Student: The target is a PqqD family peptide modification chaperone from a Candidatus Aenigmatarchaeota archaeon: MLENKKPLLAKNLKIIEYVGILYATFDGERIWEIDRGTYAVMRMCDGKKTVKEIAKEIAEKIDSTVEDVLPTLERILTDLEKHKFITFL

The starting binder is a nanobody, numbered sequentially like the target: QVQLQESGGGLVQAGGSLRLSCAASGRTANILSMAWFRQTPGKEREFVAAIDLILGETLYADSVKGRLTISRGNAKNTVSLQMNVLKPDDTAVYYCAAQPGKILDERDYWGQGTQVTVSS

A model of the two together, with the target as the first chain:
Amino acid sequence: MLENKKPLLAKNLKIIEYVGILYATFDGERIWEIDRGTYAVMRMCDGKKTVKEIAKEIAEKIDSTVEDVLPTLERILTDLEKHKFITFL
Amino acid sequence: QVQLQESGGGLVQAGGSLRLSCAASGRTANILSMAWFRQTPGKEREFVAAIDLILGETLYADSVKGRLTISRGNAKNTVSLQMNVLKPDDTAVYYCAAQPGKILDERDYWGQGTQVTVSS
Repeated sequence: MLENKKPLLAKNLKIIEYVGILYATFDGERIWEIDRGTYAVMRMCDGKKTVKEIAKEIAEKIDSTVEDVLPTLERILTDLEKHKFITFL
Repeated sequence: QVQLQESGGGLVQAGGSLRLSCAASGRTANILSMAWFRQTPGKEREFVAAIDLILGETLYADSVKGRLTISRGNAKNTVSLQMNVLKPDDTAVYYCAAQPGKILDERDYWGQGTQVTVSS
């Protein structure tokens, strides 16, 4: 189950902010524009917290529940893994 | 599809205040952040403020810091822009934008804009 996995941000991914817009790149040749919500999740992917633990932190911070947060979080993490921005441990 | 509806624009004297609101409707489950931009005729659209809908962290353009405040609204996928100490230079059409996730190959959604006019 995804919620027990530990997402880890790729160490070679670079994040650049320019004029209020965030970009991600590995090598400067291919560049993805990323949104601030996705970036917030990426910053929590330390390879130590489980997906469920990340959901709990978000839920507490925005005064919500894990049940409400987890589906959106799992979608974000799945897309990050697809782009190789994270791996699951 | 996501639809964005701005409200709260109008005419105000310099030094005055306005509160803009933006509500997202439709397929909103995947909206991850919302932002305000503004545009005057003949100029490029200018970033004003953004808030992520994950942690609630905010970012402001230098030109508006301390005067404009973006916040989450009472309803899910709603944001407000509190605009204080308004200047004639703040006159613009203000656009709400919603971001479902750029790396998901989804386009941002934009409202039609609301006019803010600040008179001397």

Tutor: All structures and outcomes here are computed, not measured, so real binding may differ.

Student: What do Leu55Pro and Gly101His do? The binder's Leu55 rests against target Ala40 and Lys61, while its Gly101 grazes target Asp35.

Tutor: The pair is predicted to be damaging, so the starting design remains the template for further substitutions. No reliable pose emerges, leaving the cause unclear.

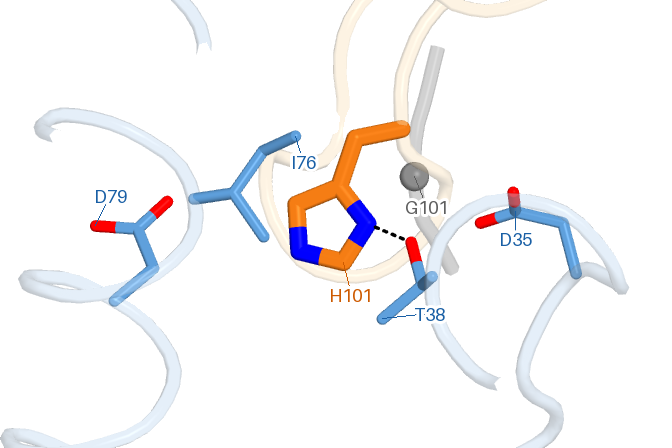
Gly101His near target Asp35, Thr38 and Ile76, with the old side chain gray, the new orange and target residues blue. In every panel, a dashed line is a polar contact in that particular model; the text counts only contacts that most of the models share.

Student: And Leu32Phe with Leu55Phe? The first leucine contacts target Asp35, Gly37 and Ile76, the second Ala40 and Lys61.

Tutor: This candidate is predicted to be highly advantageous and becomes the template. Phe32 meets target Gly37, Val41, Ile58 and Ile62, and Phe55 covers target Ala40, Arg43 and Met44. The rings plausibly fill this largely nonpolar surface better, though neither earns separate credit.

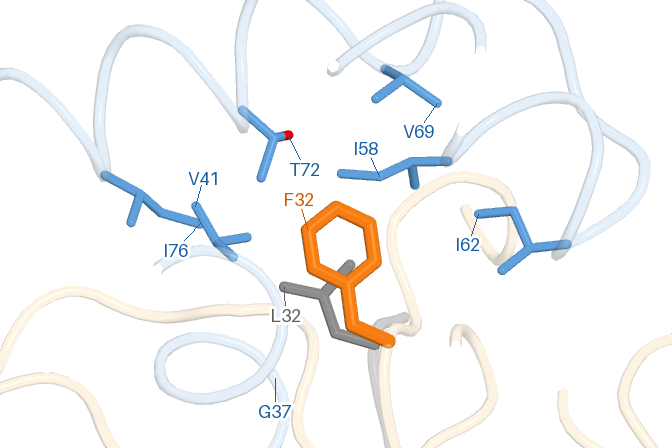
Leu32Phe, superimposed, among target Gly37, Val41, Ile58 and Ile62.

Student: What about Ser33Tyr and Ile54Met? Ser33 touches target Arg36 and hydrogen-bonds to the Gly37 backbone; Ile54 contacts target Ala40 and Ile58.

Tutor: They are predicted to be severely damaging. The binder cannot be placed confidently, perhaps because tyrosine overfills serine's space.

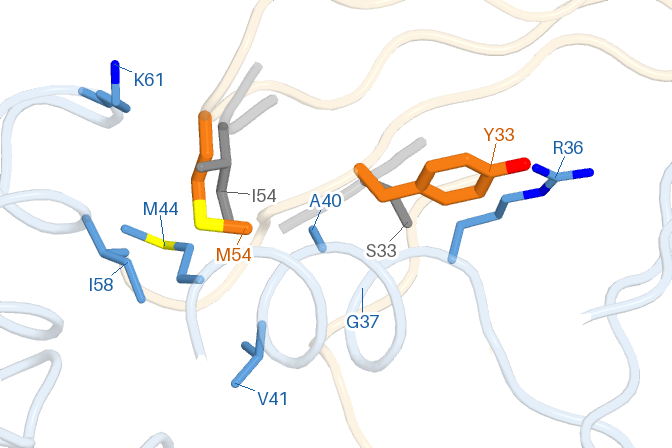
Ser33Tyr and Ile54Met near target Arg36, Gly37, Ala40 and Ile58.

Student: Leu53Val with Leu104Ile? Leu53 skims target Lys61 and Ile62. Leu104 contacts target Trp32, Ile34 and His83, and its backbone hydrogen-bonds to Asp79.

Tutor: The prediction is strongly damaging. Val53 keeps the faint contacts, but Ile104 retains only target Trp32. Branching near the backbone may fit poorly at either position.

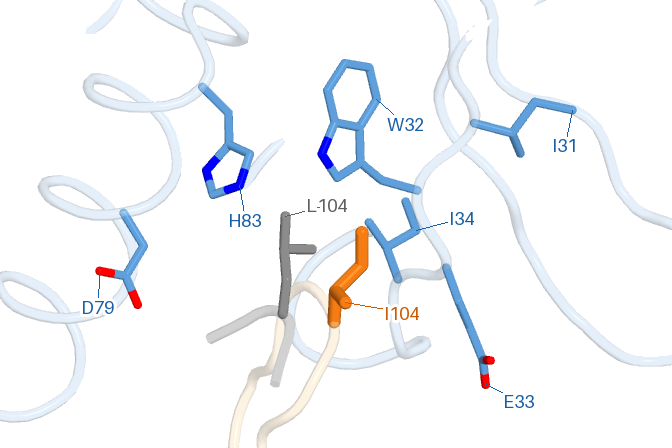
Leu104Ile beside target Trp32, Ile34, Asp79 and His83.

Student: How do Asn30Gly and Phe55Thr fare? Asn30 hydrogen-bonds to target Thr72, and Phe55 lies across target Ala40, Arg43 and Met44.

Tutor: They are predicted to be very damaging. Gly30 hardly reaches target Thr72, and Thr55 only brushes target Arg43. Losing both a hydrogen bond and the ring's packing probably explains it.

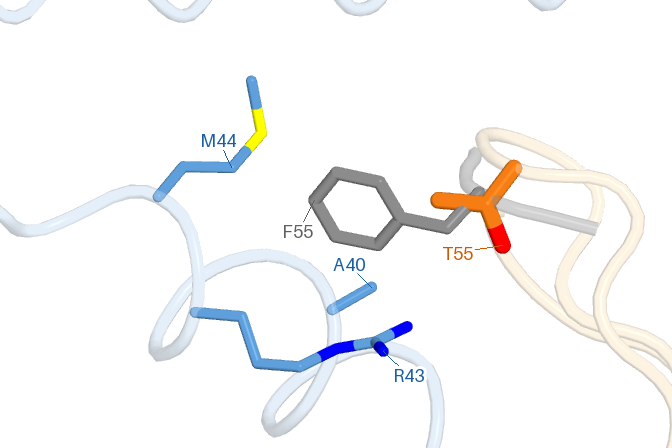
Phe55Thr beside target Ala40, Arg43 and Met44.

Student: And Ala29Asp with Asp52Asn? Ala29 sits against target Asp68, while Asp52 grazes target Arg43.

Tutor: That combination is predicted to be heavily damaging. Both new residues make only glancing contacts. Asp29 may repel target Asp68, while Asn52 gives up a negative charge near target Arg36 and Arg43.

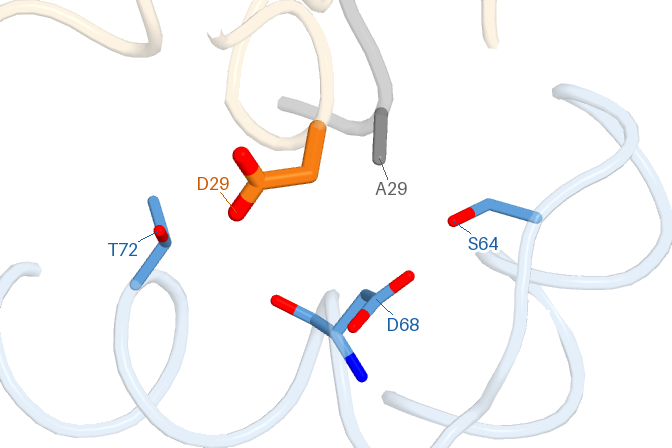
Ala29Asp near target Ser64, Asp68 and Thr72.

Student: What about Gly101Pro alone? The glycine lightly touches several target residues, including Thr38, Thr72 and Ile76.

Tutor: It is predicted to be advantageous and joins the template. Pro101 presses on target Ile76, and binder Lys102 regains a salt bridge to target Glu33. Proline likely adds compact nonpolar surface while stiffening the CDR3 loop.

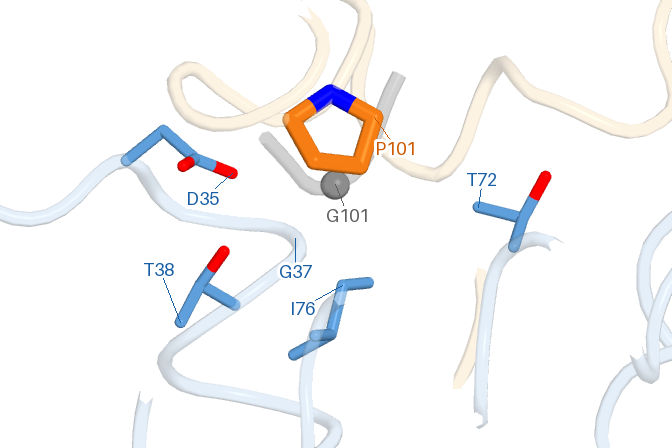
Gly101Pro among target Thr38, Thr72 and Ile76.

Student: Asp52Val with Phe55Tyr? Asp52 skims target Arg36, Ala40 and Arg43; Phe55 covers target Ala40, Arg43 and Met44.

Tutor: Together they are predicted to be strongly damaging. Val52 leans on target Arg36, but Tyr55 loses target Met44. Either the added hydroxyl or the missing charge could be responsible.

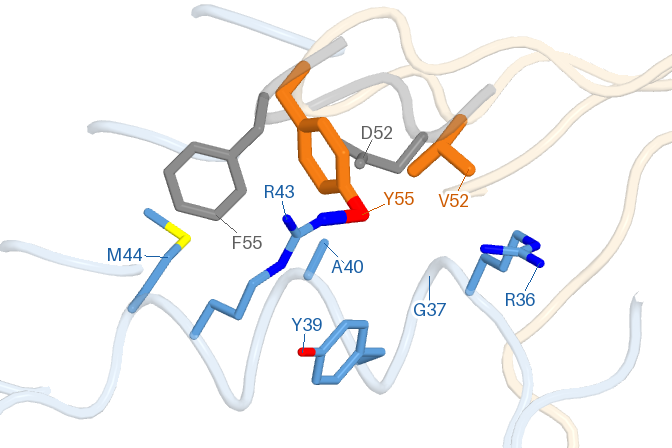
Asp52Val and Phe55Tyr near target Arg36, Ala40, Arg43 and Met44.

Student: And Phe55Pro with Leu59Tyr? Phe55 occupies that same patch, and Leu59 contacts target Gly20 and Arg36.

Tutor: This candidate is predicted to be severely damaging. Pro55 merely brushes target Arg43 and Lys61, and Tyr59 keeps only target Arg36. Removing the phenylalanine ring is a plausible cause, though tyrosine may contribute.

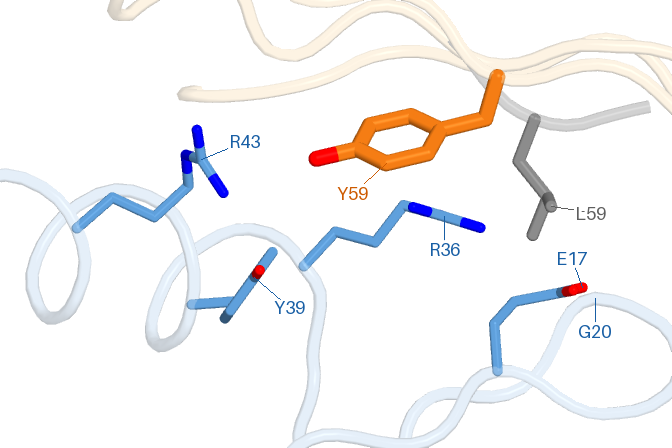
Leu59Tyr near target Glu17, Gly20 and Arg36.

Student: What of Ile31Val and Leu104Met? Ile31 grazes target Ile62, and Leu104 now rests on target Thr72 and Arg75.

Tutor: They are predicted to be tolerated, with no clear gain, so the template stays. Both replacements keep those contacts, presumably because their chemistry changes little.

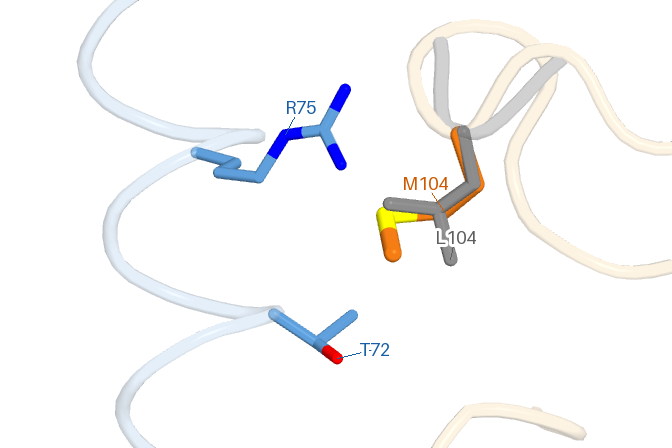
Leu104Met beside target Thr72 and Arg75.

Student: Ile103Val with Leu104Gly? Ile103 contacts target Ile76 and Asp79, and Leu104 target Thr72 and Arg75.

Tutor: The pair is predicted to be advantageous, and both enter the template. Val103 settles against target Trp32, Ile34, His83 and Phe85, while Gly104 forms a backbone-to-backbone hydrogen bond with target Glu33. Smaller residues may let the loop reseat, outweighing the loss of binder Lys102's salt bridge.

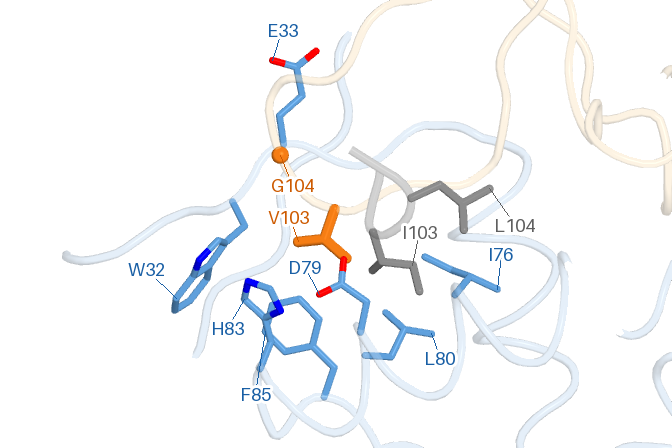
Ile103Val and Leu104Gly, superimposed, near target Trp32, Glu33, His83 and Phe85.

Student: And Lys102Ser? The lysine's backbone hydrogen-bonds to target Asp35 and Thr38.

Tutor: The substitution is predicted to be tolerated but neutral, so the template keeps lysine. Serine makes the same bonds, which suggests the backbone matters most here.

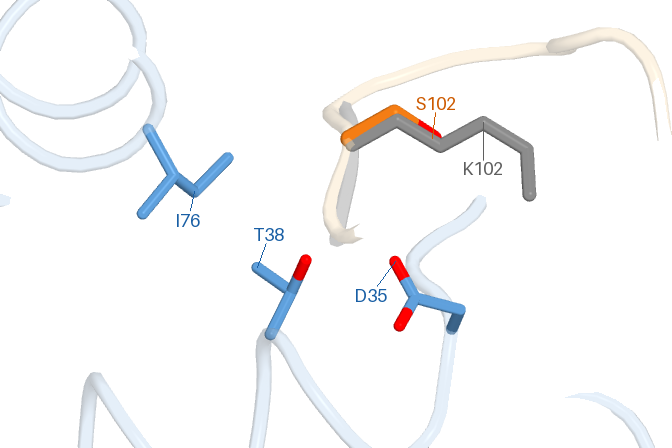
Lys102Ser beside target Asp35 and Thr38.

Student: How about Ile54Val and Pro101Gly? Ile54 touches target Ala40 and Ile58; Pro101 touches target Thr38, Thr72 and Ile76.

Tutor: They are predicted to be very damaging. Val54 keeps both partners, while Gly101 trades packing for backbone hydrogen bonds to target Asp35, Thr38 and Arg75. A looser loop would fit proline's earlier benefit, although valine may share the blame.

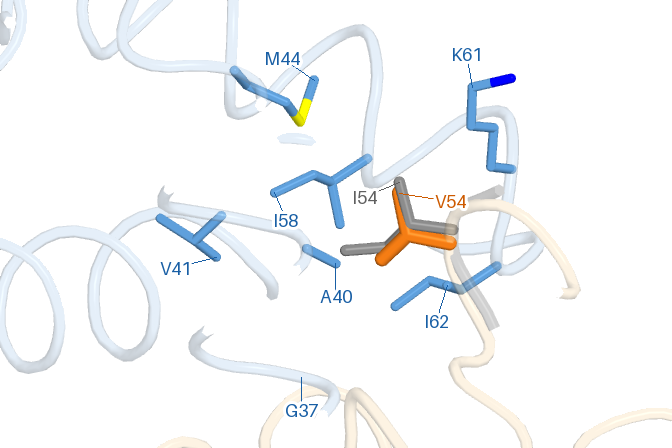
Ile54Val near target Ala40 and Ile58.

Student: Gly56Asp with Glu57Asp? Gly56 has no consistent partner, and binder Glu57 forms a salt bridge with target Arg43.

Tutor: These are predicted to be tolerated, changing little, and the template stands. Asp56 finds no steady contact and Asp57 preserves the bridge, so either acid seems to serve.

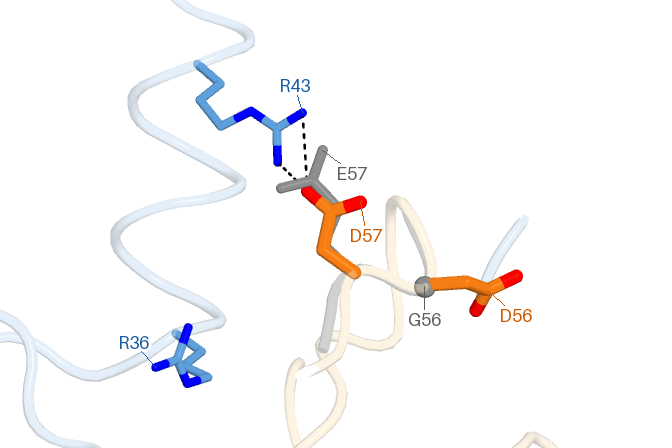
Gly56Asp and Glu57Asp near target Arg36 and Arg43.

Student: And Leu53Asp with Phe55Arg? Leu53 skims target Lys61 and Ile62; Phe55 covers target Ala40, Arg43 and Met44.

Tutor: The predicted effect is heavily damaging. Asp53 stays peripheral, while Arg55 loses the packing and brings positive charge close to target Arg43, probably causing repulsion.

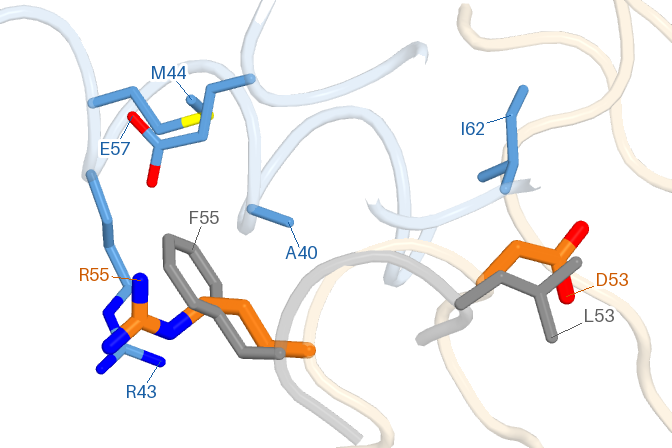
Leu53Asp and Phe55Arg near target Arg43, Met44 and Ile62.

Student: What about Ile54Glu and Pro101Arg? Ile54 sits on target Ala40 and Ile58, and Pro101 on target Thr38, Thr72 and Ile76.

Tutor: This candidate is predicted to be severely damaging. No trustworthy pose results, possibly because burying charges against these largely nonpolar patches is costly.

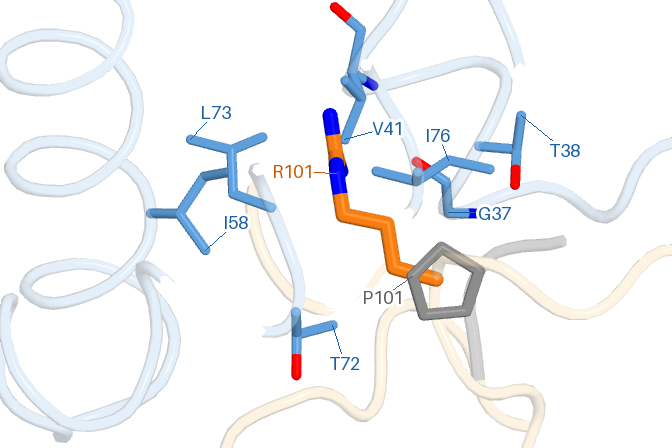
Pro101Arg, superimposed, among target Thr38, Thr72 and Ile76.

Student: Which design is best overall?

Tutor: The template carrying Leu32Phe, Leu55Phe, Gly101Pro, Ile103Val and Leu104Gly, predicted to be far better than the start: QVQLQESGGGLVQAGGSLRLSCAASGRTANIFSMAWFRQTPGKEREFVAAIDLIFGETLYADSVKGRLTISRGNAKNTVSLQMNVLKPDDTAVYYCAAQPPKVGDERDYWGQGTQVTVSS

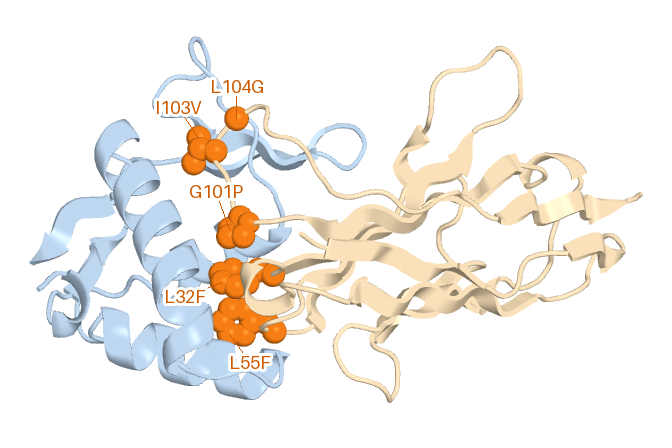
The final complex, with the target pale blue, the binder pale orange and substituted side chains as orange spheres.

Student: So what does this target want from a binder?

Tutor: The predictions favor nonpolar packing on its helices: binder Phe32 against target Val41, Ile58 and Ile62, binder Ile54 against target Ala40 and Ile58, and binder Phe55 reaching target Met44. In the binder's CDR3, they favor proline at 101, backbone hydrogen bonding at 102, and valine with glycine at 103 and 104. Around this core, they lean toward keeping small residues at binder positions 29 and 33, asparagine at 30, and an acid at 57 facing target Arg43.

They disfavor charge at binder positions 54, 55 and 101, bulk at 33 and 101, an acid facing target Asp68, and replacing Phe55 even with tyrosine. Those cautions all come from paired substitutions, so each remains an inference.